Substitutions in a nanobody designed against a YHS domain-containing protein

The target was a YHS domain-containing protein from Kordiimonadaceae, and the sequence used may represent a single domain of it.

Target sequence: MLNSISSTLFKSIATMVAALMLASASYGGDTMVRTTNVSDHKLALKGYDAVAYFNQGAPVAGKSRFRHIHKGVEYRFSTAENRDRFAAKPAKYEPQYGGFCAFGASVGLKLEVDPEAFEIVEGKLYLNNSPEVHAMWLKDPSGRIKAADRKWKNIRTMAAASLSPTPYDE

The site centred on a helical stretch running into a loop (target Phe54 to Gly57) and a strand running into another loop (target Phe118 to Gly123). The binder was a 115-residue nanobody, numbered sequentially along its chain, as was the target. All structures and effects described here were computed from predicted models of the interface, and none was measured.

Starting nanobody: EVQLVESGGGLVQTGDSLRLSCAASGSDISKYTAAWFRQAPGKQRELVARVYPGGSAEYADFAKVRFTISRDTAKQTVYLQMSSLRPEDTAVYYCAVREGYPWYWGQGTQVTVSS

A model of the two together, with the target as the first chain:
């Protein structure tokens, strides 16, 4: 009885969040396969400085004069020093799941992110769609990460428009 | 709500050691990432060290050899042990804890290293 109620509640929450994120269609309806979440001109993180999350502890907008191209994707930085740190160790600073929503990835979706909705867990950068989605993600970060790590293997090469949500705790 | 109070700053000479303390109240900080940041005049705030709930730590390159971050869960306190201090280490040092959303920051403690 309690397990059935808890499972139904979790599935309803995931479905409601996924439906809300899909209703914000400007972020999630892409028919193209994208392994990295980029905006116009192949720009990662909406131009936010990937190093600043780690080294400044805050989201900081990058500047076009401090940029680095990594695997065809432009990253911008707030300082030349941060750009050079990224260029030396890109894998240390790249957001997980190609820079798509970590909550979304945990339910098998590729969703847009709010660069201000971030978390660093064990040296890795996770982004979420909104402060509200980030708060939900924080209720079980290890479970969300485990599910997203598993599902990302499959969804990485699929178009966002072809994806349907699945529970993270199965 | 977490409250953080840094202490242990002051004026020291090149080569000295100094231990900063960050007393936390209002929550069990052992479950969350704790960090020390610093900000020198006219400079952007920068990470010094962070320690994860599992006990692993990361250090900025300038801190890797000379500084040690640690946590005493019984006292709800985060420490930064600094050795071989240099004038370049002069800054306000801030403790920070991420207990979900948002970040909590202390008010800072001044460290001044004279030649």
């Amino acid at each position: 009885m309690l397990n059935s109620i808890s499972s139904t509640l979790f599935k309803s929450i995931a479905t409601m969040v996924a439906a809300l994120m899909l209703a914000s269609a400007s972020y999630g309806g892409d028919t193209m396969v994208r392994t990295t979440n980029v905006s116009d001109h192949k720009l990662a993180l909406k131009g936010y400085d990937a190093v600043a999350y780690f080294n400044q502890g805050a989201p900081v907008a990058g500047k076009s004069r401090f940029r680095h191209i990594h695997k065809g994707v432009e990253y911008r930085f707030s300082t030349a020093e941060n750009r050079d740190r990224f260029a030396a160790k890109p894998a240390k600073y790249e957001p997980q799941y190609g820079g798509f929503c970590a909550f979304g990835a945990s339910v098998g979706l590729k969703l847009e992110v709010d660069p201000e909705a971030f978390e660093i867990v064990e040296g890795k950068l996770y982004l979420n769609n909104s402060p509200e989605v980030h708060a939900m993600w924080l209720k079980d970060p290890s479970g969300r990460i485990k599910a997203a790590d598993r599902k990302w293997k499959n969804i990485r090469t699929m178009a966002a428009a072809s994806l349907s949500p699945t529970p993270y705790d199965e | 709500e977490v409250q953080l109070v840094e202490s242990g700053g002051g004026l020291v000479q090149t080569g000295d050691s100094l231990r900063l303390s960050c007393a936390a109240s209002g929550s069990d900080i052992s479950k969350y990432t704790a960090a020390w940041f610093r900000q020198a005049p006219g400079k952007q705030r920068e990470l010094v060290a962070r320690v994860y709930p599992g006990g692993s730590a990361e250090y900025a390159d300038f801190a890797k050899v000379r500084f040690t971050i640690s946590r005493d869960t019984a006292k709800q306190t985060v420490y930064l042990q600094m050795s071989s201090l240099r004038p370049e280490d002069t800054a306000v040092y801030y403790c920070a804890v991420r207990e979900g959303y948002p970040w909590y920051w202390g008010q800072g403690t001044q460290v001044t290293v004279s030649s």

In the starting model, binder framework residues Phe37, Gln44, Arg45 and Leu47 lay against target Asn55 to Gly57. Binder Arg50, Tyr52 and Ser56 in CDR2 and Arg98 in CDR3 met target Phe54 and the strand region. Each candidate was compared with the parent sequence, meaning the best design up to that point.

(1) R50K/Y52W, both in CDR2, lowered predicted affinity. In the parent, binder Arg50 packed against target Phe54 and hydrogen-bonded to its backbone. Binder Tyr52 lay across target Ile120, Val121 and Glu122 and hydrogen-bonded to the backbone of Gly123. The candidate could not be placed reliably, so its contacts were unknown. Lysine lacks arginine's flat guanidinium group, and tryptophan is bulkier than tyrosine and has no hydroxyl, but either or both could have been responsible.

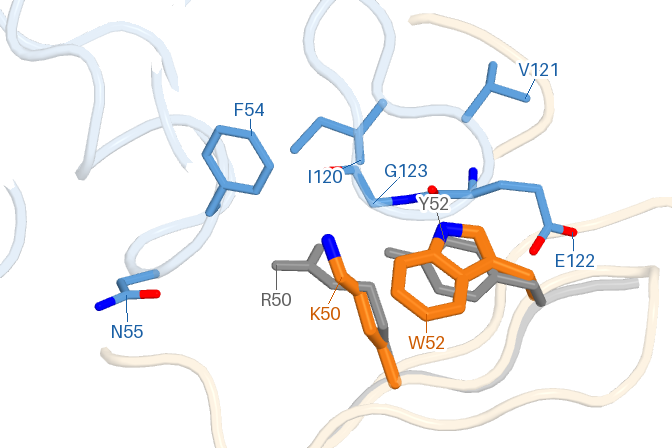
R50K/Y52W overlaid on the parent pose near target Phe54, Asn55 and Ile120 to Gly123, with old side chains in gray, new ones in orange and target residues in blue. Throughout, dashed lines are the polar contacts of just the one model drawn; some don't hold up in repeat predictions, and the text doesn't count them.

(2) With R50I alone, predicted affinity was lower, and no dependable binding geometry emerged. Isoleucine is short and branched, and its side chain cannot donate the hydrogen bond that binder Arg50 made to the target Phe54 backbone. Hydrophobic character alone appeared insufficient here.

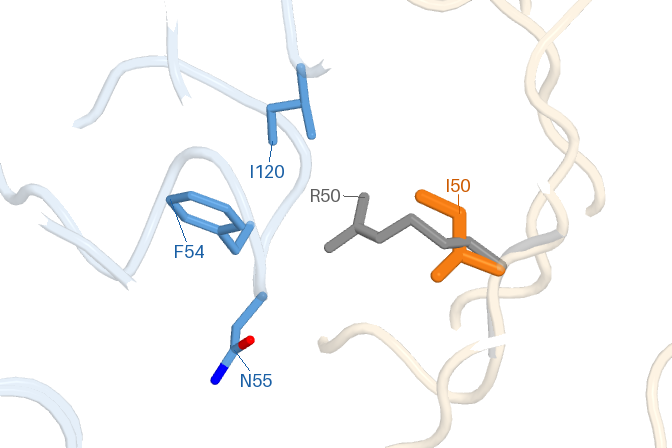
R50I overlaid on the parent pose beside target Phe54, Asn55 and Ile120.

(3) Y52F reduced predicted affinity and left the pose uncertain. Phenylalanine preserved the ring that had rested on target Ile120 to Glu122, removing only the hydroxyl. This suggested that the hydrogen bond from binder Tyr52 to the target Gly123 backbone helped to hold CDR2 in place.

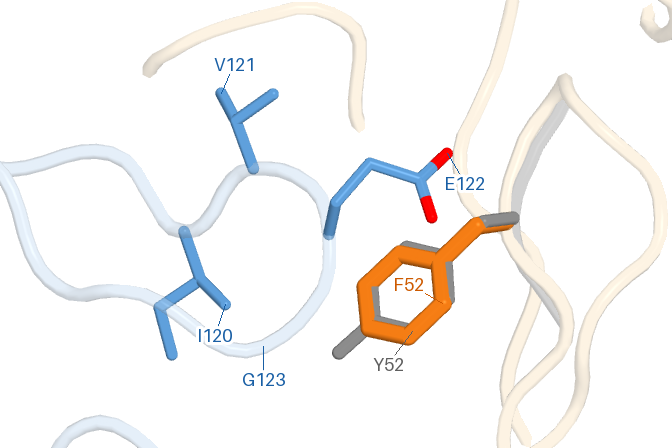
Y52F overlaid on the parent pose beside target Ile120 to Gly123.

(4) R50F/Y101H gave a lower predicted affinity, without a well-defined complex. The first substitution removed the binder side chain that bonded to the target Phe54 backbone. The second put a smaller, more polar ring in CDR3, where binder Tyr101 had only grazed target Glu116 and His134. Their effects could not be separated, and the starting sequence remained the parent.

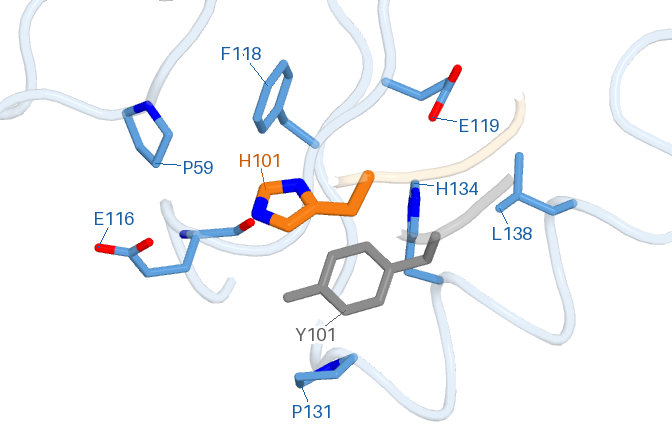
Y101H with nearby target residues, including Glu116, Phe118, Pro131 and His134.

(5) W103Y, in CDR3, raised predicted affinity and was carried forward. Binder Trp103 had made marginal contact with target Gly57 and Phe118, whereas tyrosine packed against Gly57. Elsewhere, binder Phe37 gained packing with target Asn55, and binder Gln44 formed hydrogen bonds to target Thr79 and Asn82. The smaller ring may have allowed the framework to settle closer to the target.

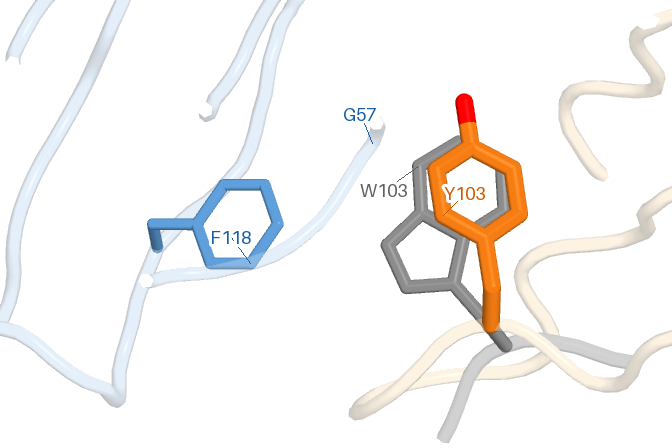
W103Y beside target Gly57 and Phe118.

(6) Predicted affinity was much lower with G100R, and the model gave no trustworthy pose. Binder Gly100, in CDR3, had only brushed target Leu138. A long, charged side chain may not have fitted beside that helical residue, or the loop may have needed backbone angles that glycine adopts most easily.

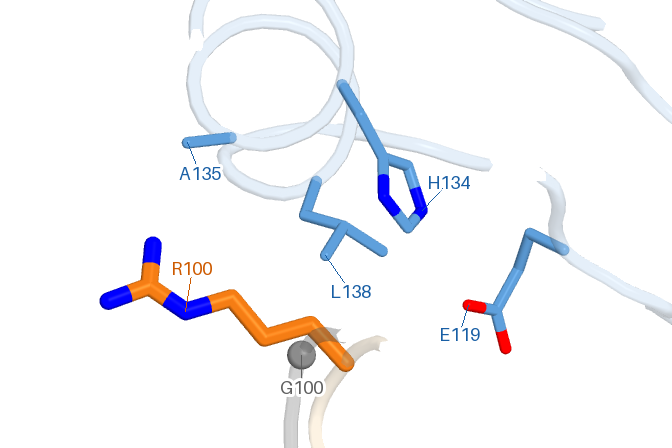
G100R among target Glu119, His134, Ala135 and Leu138.

(7) E58K, in CDR2, lowered predicted affinity sharply. Binder Glu58 had been in slight contact with target Lys92 and Gly123, and the candidate's position on the target was unresolved. Reversing the charge could have introduced repulsion from Lys92, although so slight a contact was thin evidence for so large an effect.

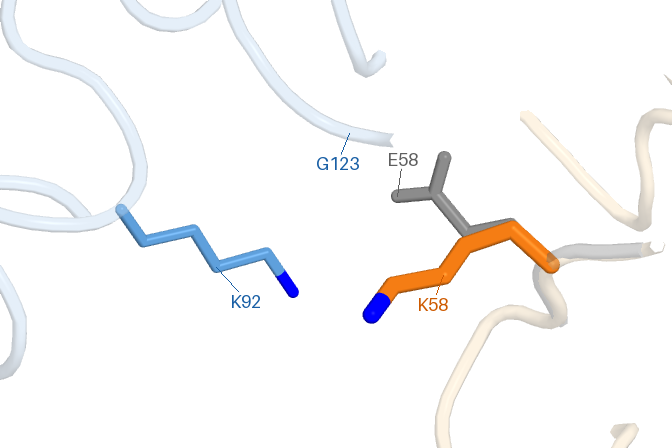
E58K overlaid on the parent pose near target Lys92 and Gly123.

(8) For Y52R, predicted affinity was far lower and no reliable pose was found. Arginine might in principle have paired with target Glu122. However, its flexible chain was probably a poor replacement for the rigid ring of binder Tyr52, which both covered target Ile120 to Glu122 and presented a hydroxyl to Gly123.

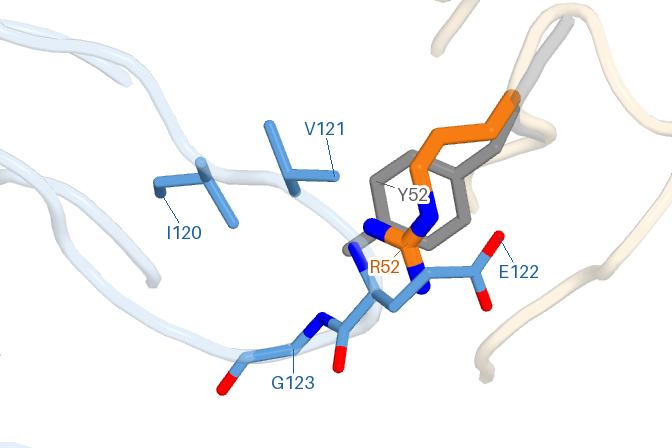
Y52R overlaid on the parent pose beside target Ile120 to Gly123.

(9) G54S gave a higher predicted affinity and entered the parent sequence. Binder Gly54, in CDR2, had no persistent contact with the target, while serine hydrogen-bonded to target Glu122, already a partner of binder Ser56. A small hydroxyl side chain suits a carboxylate, and the added bond was the likely source of the gain.

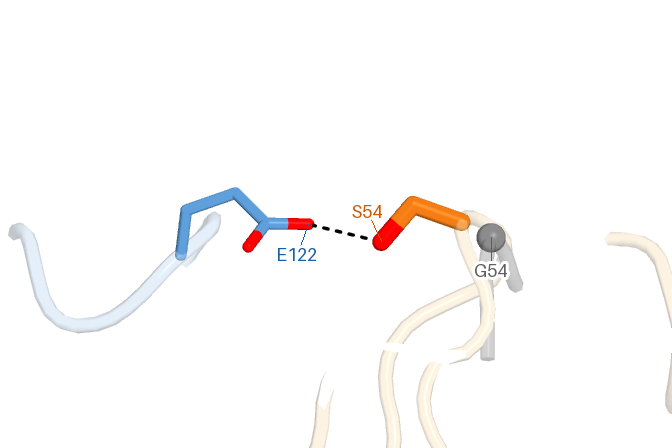
G54S beside target Glu122.

(10) G100R, now in the parent carrying Ser54, again lowered predicted affinity greatly. The light contact of binder Gly100 with target Leu138 gave way to a complex that could not be modelled with confidence. The extra CDR2 bond apparently did not offset the cost of arginine in this part of CDR3.

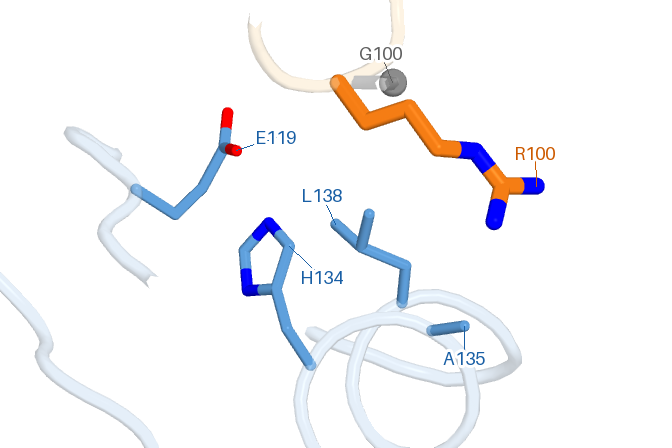
G100R with target Glu119, His134, Ala135 and Leu138.

(11) Predicted affinity was higher with Y32V/E58D, and both substitutions were retained. Binder position 32, in CDR1, had no stable target contact as tyrosine or valine. Binder Asp58 kept the negative charge on a shorter side chain and, like glutamate, only skimmed target Gly123. Binder Gln44 lost its hydrogen bond to target Asn82. These contacts did not explain the gain, and neither substitution could be credited individually.

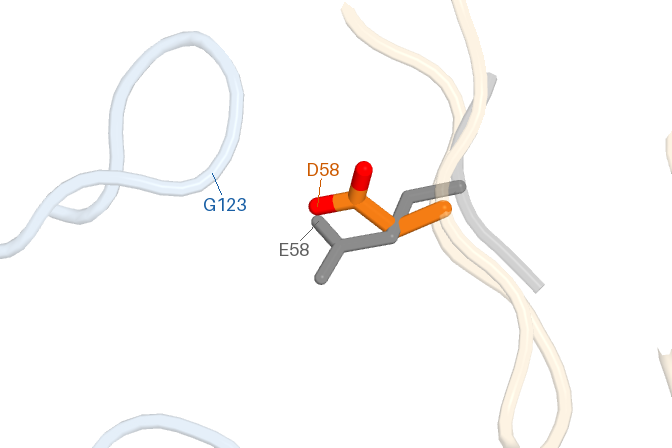
E58D beside target Gly123.

(12) Y52R/R98L resulted in a much lower predicted affinity and an undetermined pose. Besides replacing the Tyr52 ring, it removed binder Arg98, which had packed on target Phe118 and Glu119, hydrogen-bonded to the Phe118 backbone and formed a salt bridge with Glu119. A leucine side chain can make neither polar interaction. Because Y52R had been very unfavorable alone, the cost of R98L remained unknown.

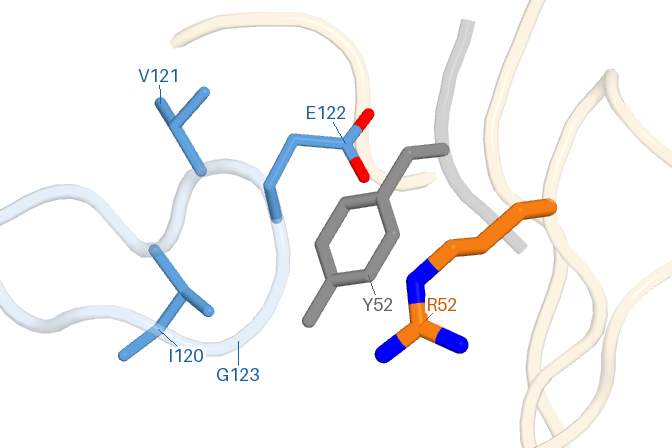
Y52R beside target Ile120 to Gly123.

(13) R50F on its own lowered predicted affinity substantially. In this parent, binder Arg50 hydrogen-bonded to the target Phe54 backbone and packed against Ile120. Phenylalanine packed against Phe54 without the hydrogen bond, while binder Thr33 gained a bond to the target Ile120 backbone. The new contacts seemingly did not compensate for the loss of arginine.

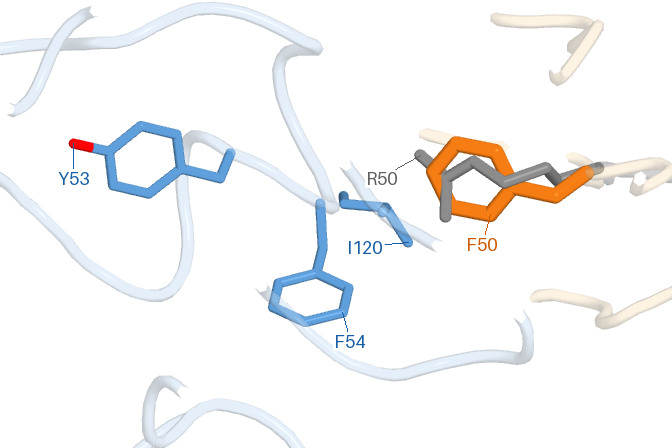
R50F among target Tyr53, Phe54 and Ile120.

(14) Y103T increased predicted affinity and became the new parent. Threonine made only slight contact with target Gly57, on which binder Tyr103 had packed. However, binder Gln44 gained hydrogen bonds to target Glu81 and Asn82, and the backbone of binder Gly100 gained one to target Glu119. Both reductions in size at position 103 had thus been favorable, suggesting that room for other residues to engage mattered more than direct packing.

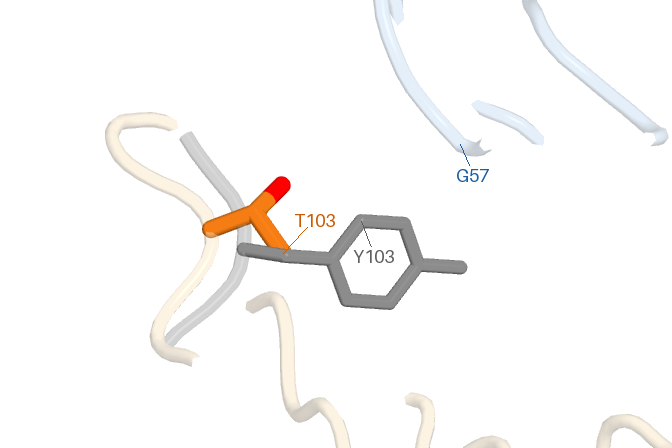
Y103T beside target Gly57.

(15) With P102R, in CDR3, predicted affinity was higher, and the substitution was kept. Neither proline nor arginine contacted the target consistently. The neighboring binder Tyr101 now packed against target Pro131 and His134, while the bond between binder Gly100 and target Glu119 disappeared. Removing proline's backbone constraint may have let the loop bring Tyr101 onto this helix.

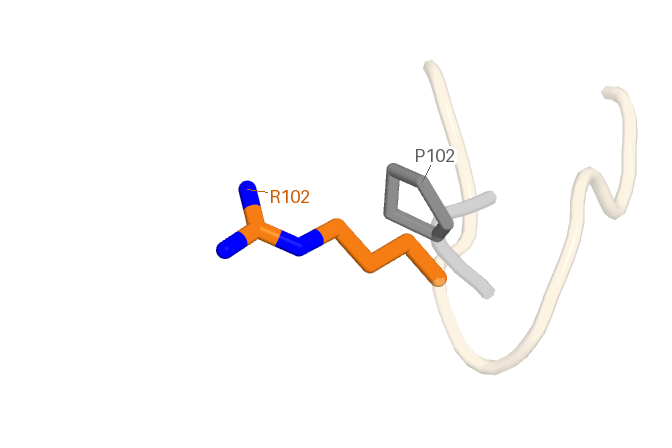
P102R, with no target residue close enough to be drawn.

(16) R50F in this parent gave a far lower predicted affinity. Binder Phe50 packed against both target Phe54 and Ile120 but lacked arginine's bond to the Phe54 backbone. Binder Thr33 gained a hydrogen bond to the target Ile120 backbone, and binder Gln44 gained packing on target Gln56. Gln44 also lost its bond to target Asn82, and binder Tyr101 lost its packing on target His134. Broader nonpolar contact at position 50 again appeared unable to replace the polar one.

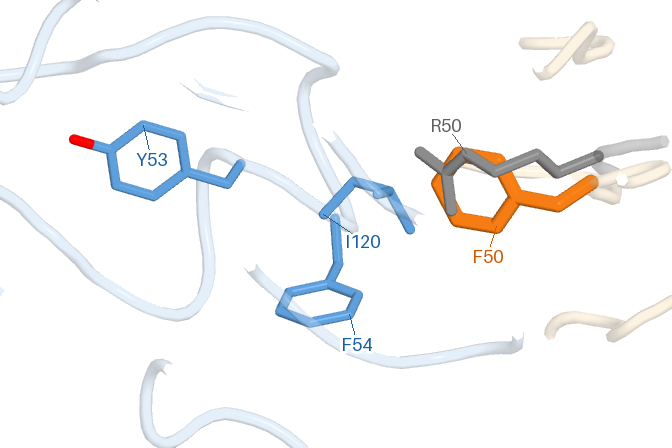
R50F with target Tyr53, Phe54 and Ile120.

(17) Y52R/Y101K lowered predicted affinity by a wide margin, and no credible pose remained. It exchanged two binder rings for flexible, positive side chains: Tyr52 on target Ile120 to Gly123, and Tyr101 on target Pro131 and His134. Y52R alone could have accounted for the result, so the contribution of Y101K was unresolved.

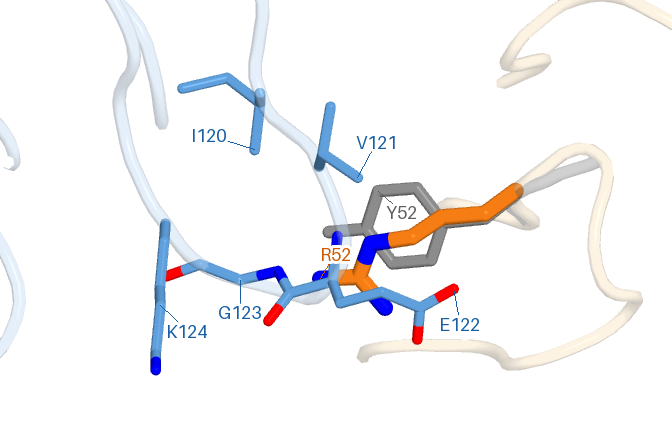
Y52R overlaid on the parent pose beside target Ile120 to Lys124.

The best design overall was candidate 15, which differed from the start by Y32V/G54S/E58D/P102R/W103T. Its predicted affinity was far higher than that of the starting nanobody, and its interface was modelled with confidence.

Final nanobody: EVQLVESGGGLVQTGDSLRLSCAASGSDISKVTAAWFRQAPGKQRELVARVYPSGSADYADFAKVRFTISRDTAKQTVYLQMSSLRPEDTAVYYCAVREGYRTYWGQGTQVTVSS

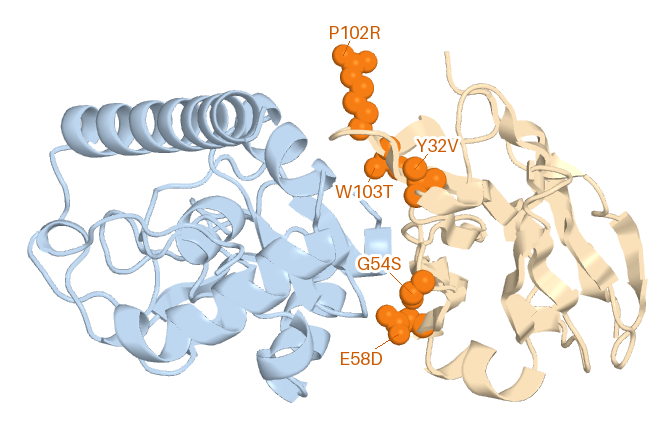
The final complex, with the target in pale blue, the binder in pale orange and side chains differing from the start as orange spheres.

The predictions favored a binder that combined packing with hydrogen bonds to the target's backbone. The clearest preferences were for arginine at binder position 50, bonding to target Phe54, and tyrosine at 52, covering target Ile120 to Glu122 and bonding to Gly123. Small hydroxyl side chains at binder 54 and 56 suited target Glu122. An acidic residue was favored at binder 58, where aspartate bonded to the target Gly123 backbone in the final model. In CDR3, the models favored glycine at 100, a small residue at 103 and arginine over proline at 102, with Tyr101 on target Pro131 and His134 and Arg98 paired with target Glu119, although those two were never varied alone.

The unchanged framework carried the rest of the interface. Binder Phe37, Arg45, Leu47 and Trp105 met target Asn55 to Gly57, and binder Gln44 bonded to target Thr79, Glu81 and Asn82. Binder Glu46 lay near the like-charged target Glu81, a possible liability that went untested. The predictions disfavored nonpolar replacements at binder 50, loss of the ring or hydroxyl at 52, lysine at 58 and arginine at 100.